# Substitutions in a minibinder for ClpS

Our target is the ATP-dependent Clp protease adapter protein ClpS, from Prevotellaceae.

Here is its sequence: MAKVNEKVKDKINQKISEPRKYKILMYNDEVTTMDFVVHLLMHVFNKNKAVAYELMMTIHQKGSALVGVYSYDVAQTKMEQAKEIIAHSGFPLVIKCLIDK

And here is the 76-residue minibinder we start from: SRASAARLFGSSGGRFFRIESAEQFYQLMLVILNEIRDDPEGQERILAAFRRYAAKDPEMKKAFDEVEAIVRRAAQ

In silico complex, binder last:
């Protein structure tokens, strides 16, 4: 087992042990209903009702809010679930998934 | 009253709520606080968000102060 192989393994293990996180943002609009936003936040993003209402007020006041920070696989799953629900509703609600520094 | 709030926001479909007046804000706050009436810590959380929203509009702030007083009295 060469020293070079051990150094490569250490770098791979370091990258595996420091997984990148992703943030999901939700944006304000003037069409999507309050009940739809609360429902989505509770059932896809696992917020309790009080937190969902707080996020809704933040979105309205600031134009957007952080919904959550997740691992890549979880963020992708939540984005897919939320986008499907949004598409079926016909509402123009926008969500984005970005790298969390 | 709760019935008055329902009439103000009855068939609101199609809007990511719009607050066009202090009266609408007053009624919206009461509706939301009633929806979480069994969660006192949640009510305090949402009151902080309402306070921030209202901070720069004197009519909204007056509406908020009235609602906060109602919540405090009910907690006694």
């Amino acid at each position: 087992m060469a020293k070079v192989n051990e150094k490569v393994k250490d770098k791979i293990n370091q990258k595996i042990s420091e997984p990148r996180k992703y943030k999901i943002l939700m944006y304000n609009d003037e069409v999507t209903t309050m009940d739809f936003v609360v429902h989505l936040l509770m059932h896809v993003f696992n917020k309790n009702k009080a937190v969902a209402y707080e996020l809704m007020m933040t979105i309205h006041q600031k134009g957007s809010a952080l919904v959550g920070v997740y691992s890549y696989d979880v963020a992708q799953t939540k984005m897919e679930q939320a986008k499907e629900i949004i598409a079926h509703s016909g509402f123009p609600l926008v969500i984005k998934c970005l790298i969390d520094k | 009253s709760r019935a008055s709030a329902a009439r103000l926001f009855g068939s609101s479909g199609g809007r990511f709520f719009r607050i066009e007046s202090a009266e609408q804000f007053y009624q919206l706050m009461l509706v939301i606080l009633n929806e979480i009436r069994d969660d006192p810590e949640g009510q305090e959380r949402i009151l902080a968000a309402f306070r921030r929203y209202a901070a720069k509009d004197p009519e909204m702030k007056k509406a908020f102060d009235e609602v906060e007083a109602i919540v405090r009295r009910a907690a006694q």

Nothing here is measured in an experiment: every structure and every effect on binding is a computational prediction.

## Gly13Ser and Arg18Met

We begin with Gly13Ser and Arg18Met in the binder, a pair predicted to weaken binding. Arg18, in the loop after helix 1, forms a salt bridge with the target's Glu30. Methionine still rests against that glutamate but has no charge to offer it. In helix 1, serine loses the faint touch that Gly13 has with the target's Thr33. Either loss could matter, and the starting design remains our incumbent, the best so far.

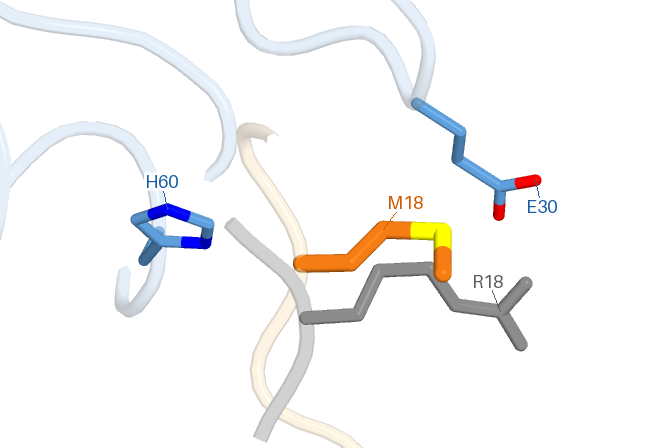
Arg18Met, with the old side chain in gray, the new one in orange, and the target's Glu30 and His60 in blue. Throughout, dashed lines are the polar contacts of just the one model drawn; the discussion ignores those that don't recur across predictions.

## Arg15Gly and Ile70Glu

With Arg15Gly and Ile70Glu, predicted binding is about the same. The binder's Arg15, in helix 1, only grazes the target from Glu30 to Thr33, and glycine does much the same. Position 70, in helix 4, makes no lasting contact either way. Notice that the binder's Arg18 also loses its salt bridge here, which suggests that the bridge is dispensable. We keep the incumbent.

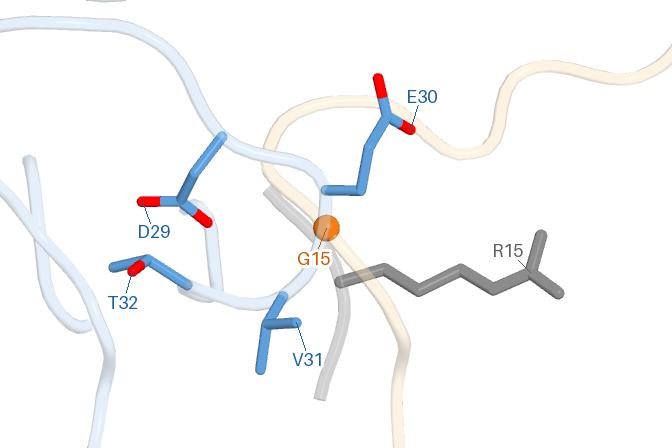
Arg15Gly beside the target's Asp29, Glu30, Val31 and Thr32.

## Phe16Tyr and Tyr53His

This variant combines Phe16Tyr with Tyr53His, and it comes out far behind in the prediction. The binder's loop residue Phe16 nestles among target residues that include Val37, Met56 and Ile59, while its Tyr53, in helix 3, lies against the target's Met57, His60 and Gln61. Both substitutions plausibly bring unwelcome polarity to partly hydrophobic surfaces. But the variant cannot be placed reliably on the target, so we have no new contacts to check, and we set it aside.

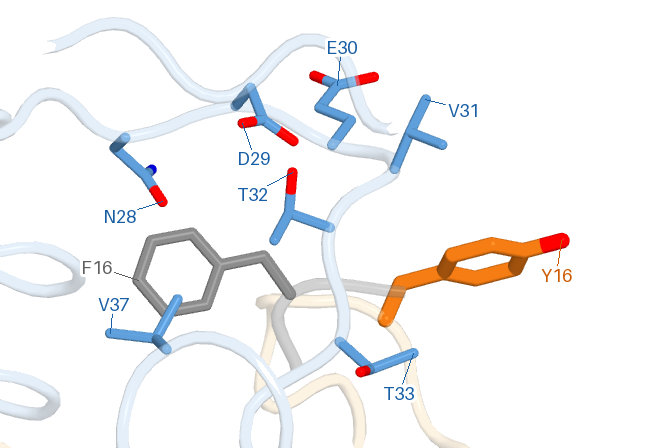
Phe16Tyr with the target's Asn28 through Thr33 and Val37.

## Val31Phe and Glu35Asp

Now take Val31Phe and Glu35Asp, both in the binder's helix 2, which together are predicted to strengthen binding. Glu35 makes a salt bridge with the target's Lys49 and leans on the target's Tyr53. The shorter aspartate keeps those interactions, settles against the lysine and adds a hydrogen bond to the tyrosine.

Phe31 brushes that same tyrosine, where valine has no stable contact, and the binder's Phe9 now meets it too. A closer fit around this ring may explain the gain, though we cannot credit either substitution alone. Both go into the new incumbent.

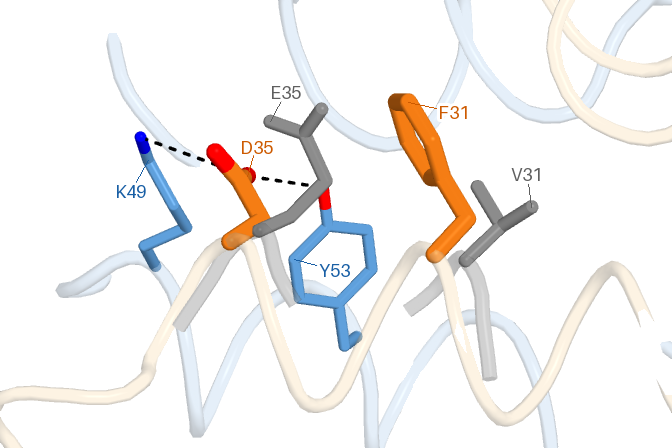
Glu35Asp and Val31Phe next to the target's Lys49 and Tyr53.

## Ile46Arg and Tyr53Gln

For Ile46Arg and Tyr53Gln, both in the binder's helix 3, the predicted effect is strongly negative. Ile46 sits against the target's Tyr53 and Glu54. The binder's own Tyr53 covers the target's Met57, His60 and Gln61, and in this incumbent it hydrogen-bonds to the histidine. No trustworthy arrangement of the complex emerges after the change. Lost nonpolar packing is a reasonable guess at the cause, and the incumbent stays.

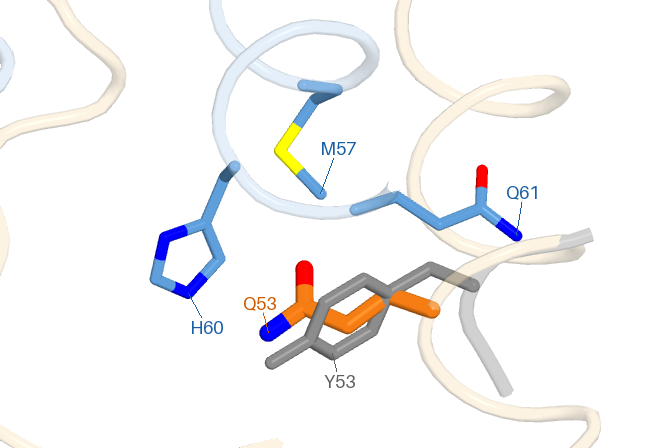
Tyr53Gln, with the variant laid onto the earlier design's pose, near the target's Met57, His60 and Gln61.

## Phe9Asn

On its own, Phe9Asn is predicted to be harmless but brings no gain. From the binder's helix 1, Phe9 contacts the target's Met34, Asp35 and Tyr53, and asparagine gives all of that up. Meanwhile the binder's Phe16 picks up packing against the target's Met34, and its Arg18 against the target's Glu30, which may compensate. We stay with Phe9.

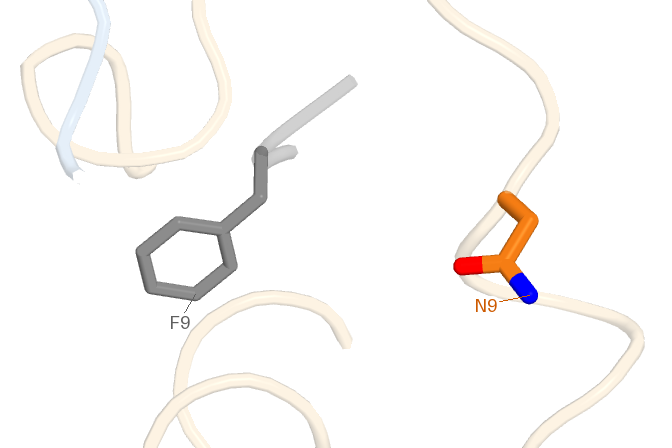
Phe9Asn, with the old binder laid onto the new pose and no target residue close enough to draw.

## Phe17Asn and Ile46Leu

A variant carrying Phe17Asn and Ile46Leu is predicted to bind more tightly. In the incumbent's loop, Phe17 touches the target's Met34 and makes a backbone hydrogen bond to the target's His60. Asparagine keeps that bond, and trades the methionine contact for packing against the target's Glu30 and a hydrogen bond to the backbone of its Asp29. The binder's Phe16 takes over at the methionine.

In helix 3, leucine retains isoleucine's contacts with the target's Tyr53 and Glu54, and it also reaches the target's Ala50. Its different branching may fit this surface better, but the gain belongs to the pair, and we carry both forward.

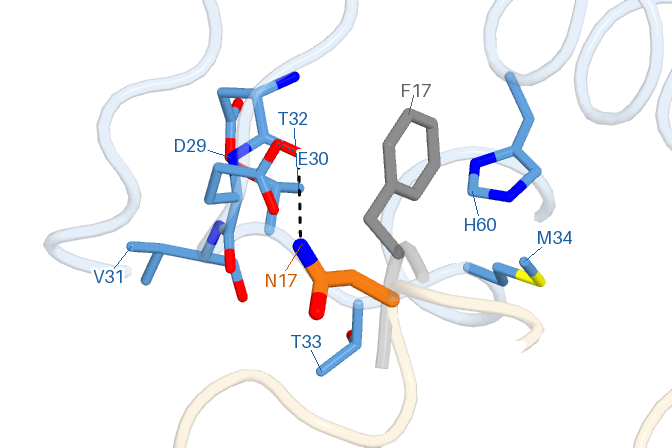
Phe17Asn with the target's Asp29 through Met34 and His60.

## Ser4Ala

Ser4Ala leaves predicted binding essentially unchanged. This position lies early in the binder's helix 1, and neither side chain holds a contact with the target. Alanine generally suits a helix, but we see no benefit here, so the incumbent keeps serine.

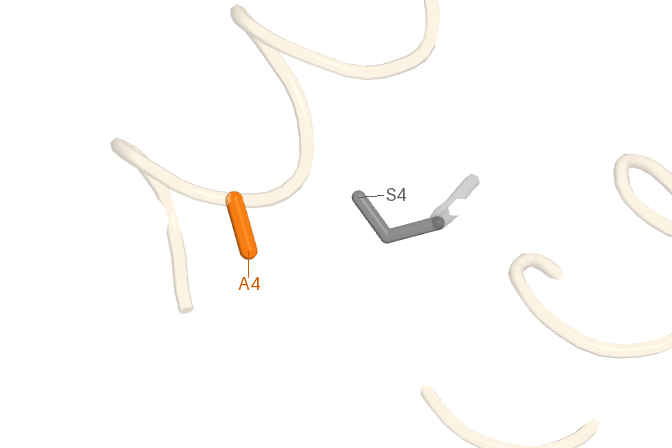
Ser4Ala, with the old binder superimposed on the new pose and no target residue near enough to show.

## Ile19Val and Phe50His

Together, Ile19Val and Phe50His are predicted to be very harmful. The binder's loop residue Ile19 contacts the target's Met34 and His60, and its Phe50, in helix 3, rests on the target's Met57. Valine shortens one hydrophobic side chain, and histidine makes the other smaller and more polar. Both methionines may lose cover, although the variant's position is too uncertain to tell. Neither substitution is kept.

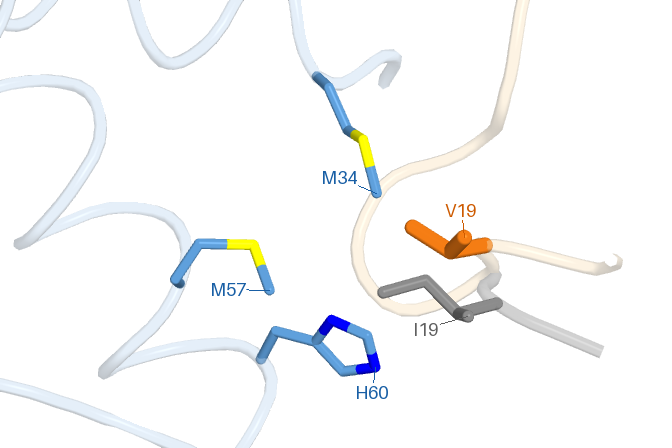
Ile19Val among the target's Met34, Met57 and His60.

## Asn17His and Ile19Val

Pair Ile19Val with Asn17His instead, and the variant comes out behind in the prediction. Histidine loses the hydrogen bonds and packing of the binder's Asn17, and only skims the target's His60. Valine has no lasting hold on the target's Met34 or His60. The loop appears to loosen at both positions, so we cannot assign the cost to one. The incumbent stands.

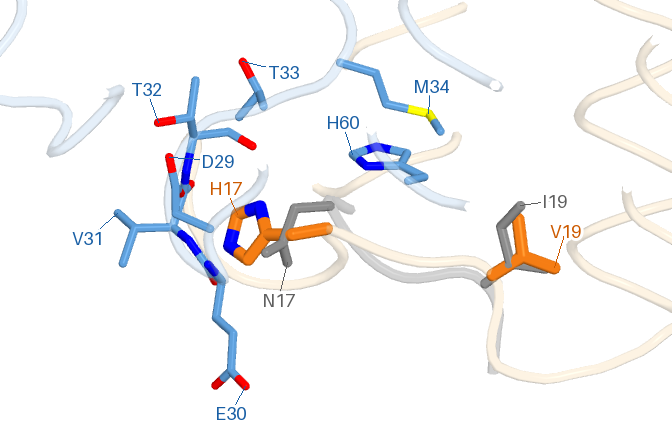
Asn17His and Ile19Val alongside the target's Asp29 through Met34 and His60.

## Asn17Gln

What about Asn17Gln alone? It makes little difference to predicted binding. The longer amide keeps the backbone hydrogen bond to the target's His60 but drops the contacts with the target's Asp29 and Glu30. We can infer that those contacts contribute little, however attractive they look. Asparagine stays in the incumbent.

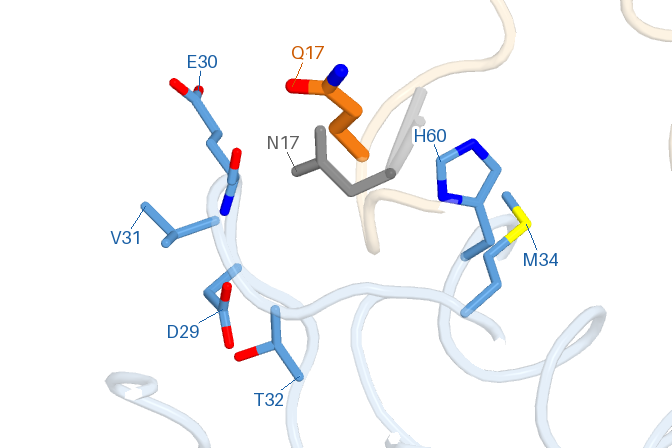
Asn17Gln near the target's Asp29 through Thr32, Met34 and His60.

## Asn17Glu and Leu46Ala

Asn17Glu with Leu46Ala is predicted to weaken binding sharply. Glutamate still touches the target's Glu30, but it loses asparagine's hydrogen bonds and brings a negative charge to an acidic stretch. Alanine no longer reaches the target's Ala50, Tyr53 and Glu54, and the binder's Phe16 slips off the target's Met34. Charge repulsion and lost packing are both plausible causes, and we take neither substitution.

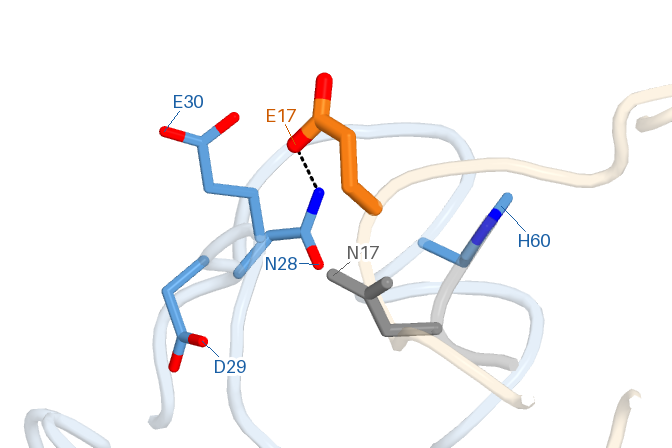
Asn17Glu, with the old binder laid onto the new pose, beside the target's Asn28, Asp29, Glu30 and His60.

## Leu46Arg and Phe50Ile

With Leu46Arg and Phe50Ile, the binder is predicted to bind far more weakly. These helix 3 neighbors form a hydrophobic face, Leu46 against the target's Ala50, Tyr53 and Glu54, and Phe50 against its Met57. The variant adds a charge to that face and removes a ring, and either could spoil the fit. The prediction finds no convincing way to seat it, so the incumbent is unchanged.

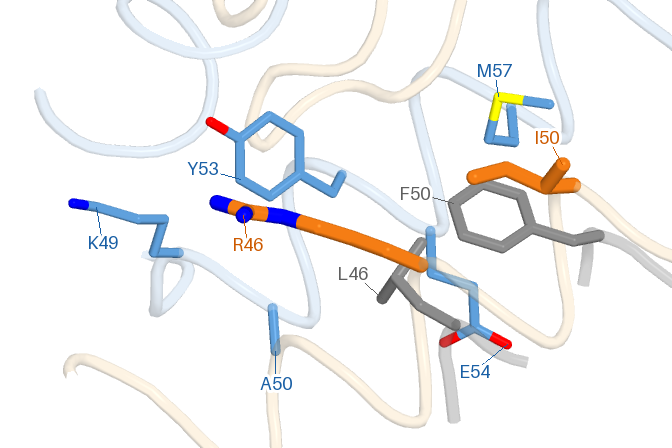
Leu46Arg and Phe50Ile, with the variant laid onto the earlier design's pose, by the target's Lys49, Ala50, Tyr53, Glu54 and Met57.

## Arg18Thr and Leu28Gly

The predicted effect of Arg18Thr plus Leu28Gly is large and negative. Threonine gives up the salt bridge to the target's Glu30 and just grazes its His60. Glycine removes the helix 2 side chain that meets the target's Met34, and may destabilize the helix too.

Farther off, the binder's Arg45 leaves the target's Val51, and its Arg52 loses a salt bridge to the target's Glu54, although its Arg15 gains a hydrogen bond to the target's Glu30 backbone. Since we have seen the Arg18 bridge vanish at no apparent cost, I suspect the glycine, but this pair cannot prove it. We keep the incumbent.

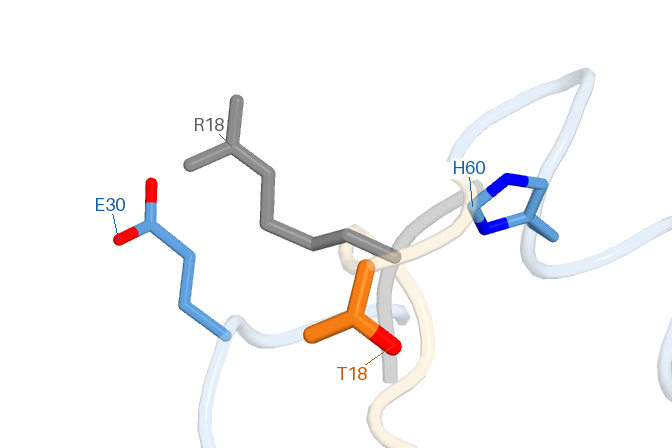
Arg18Thr with the target's Glu30 and His60.

## Gln27Ala

The single substitution Gln27Ala comes out ahead in the prediction. At this position in the binder's helix 2, neither residue has a stable contact with the target. The binder's Asn17 even loses its hydrogen bonds to the target's Asp29 and His60. Alanine might favor the helix, but the contacts do not explain the gain. This variant becomes the incumbent.

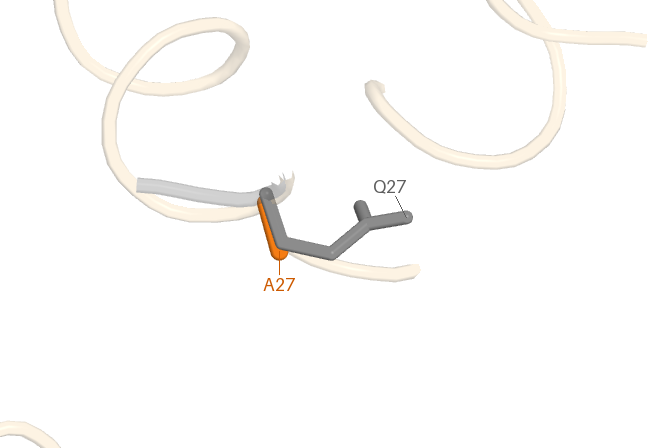
Gln27Ala, with no target residue close enough to appear.

## Asp35Ile and Gly42Ile

Combining Asp35Ile with Gly42Ile is predicted to be severely harmful. Isoleucine cannot reproduce the binder aspartate's salt bridge to the target's Lys49 or its hydrogen bond to the target's Tyr53. The binder's Gly42, in helix 3, lightly touches the target's Ala50, so a branched side chain might be crowded there. With no dependable model of the new complex, both explanations remain guesses. Neither substitution goes forward.

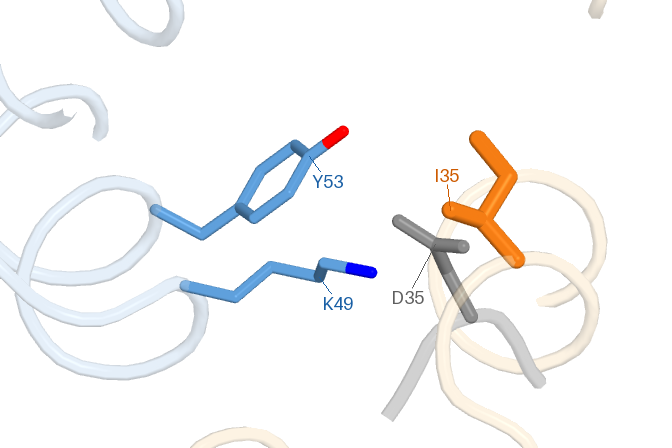
Asp35Ile beside the target's Lys49 and Tyr53.

## Leu46Arg

Leu46Arg by itself is predicted to weaken binding greatly. Leucine fits against the target's Ala50, Tyr53 and Glu54, whereas the arginine variant has no well-defined place on the target. You might expect the glutamate to welcome a positive charge, but the site seems to need nonpolar packing more. That agrees with both earlier variants carrying arginine here, and this time the effect is isolated. Leucine stays.

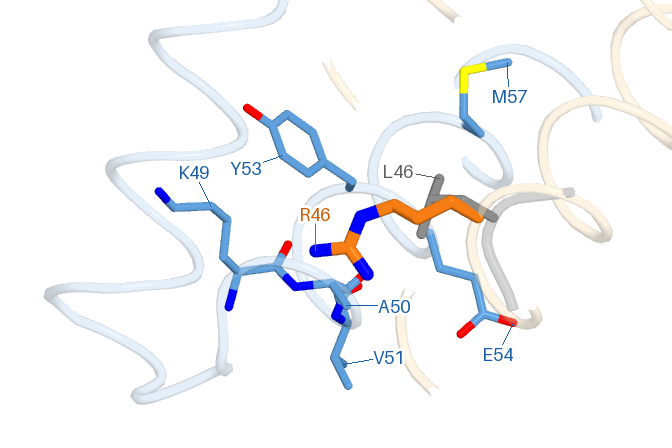
Leu46Arg, with the variant laid onto the earlier design's pose, near the target's Lys49, Ala50, Val51, Tyr53, Glu54 and Met57.

## The resulting design and what ClpS asks of a binder

Our best design carries Phe17Asn, Gln27Ala, Val31Phe, Glu35Asp and Ile46Leu. It is predicted to bind far more tightly than the starting design, and its interface is modelled with confidence.

Here is its sequence: SRASAARLFGSSGGRFNRIESAEQFYALMLFILNDIRDDPEGQERLLAAFRRYAAKDPEMKKAFDEVEAIVRRAAQ

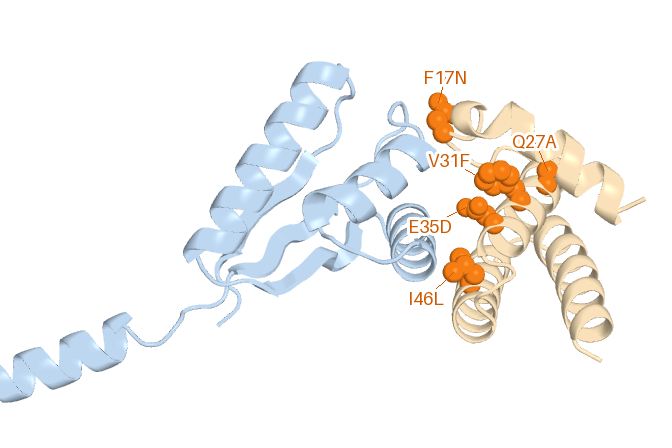
The whole final complex, with the target in pale blue, the binder in pale orange, and side chains that differ from the start as orange spheres.

So what do the predictions favor? First, substantial hydrophobic side chains. The binder's Ile19 and Leu28 cover the target's Met34. Its Ile32, Ile36 and Leu46 gather around the target's Tyr53, and its aromatic Phe50 and Tyr53 lie on the target's Met57, with the tyrosine extending to the target's His60 and Gln61.

Second, they favor matching charges beside that packing. The binder's short, acidic Asp35 pairs with the target's Lys49 and hydrogen-bonds to the target's Tyr53. Its Arg45 and Arg52 pair with the target's Glu54, although, like Ile32 and Ile36, they are never substituted here. Binder positions 16 to 18 are less certain, since their contacts shift and are not among those carrying the final interface.

Above all, the predictions favor avoiding arginine at binder position 46. From paired substitutions only, they also argue against shrinking Ile19, Leu28 or Leu46, making Phe16 more polar, replacing the binder's Phe50 or Tyr53 with smaller residues, and removing the acid at position 35 while adding bulk at position 42.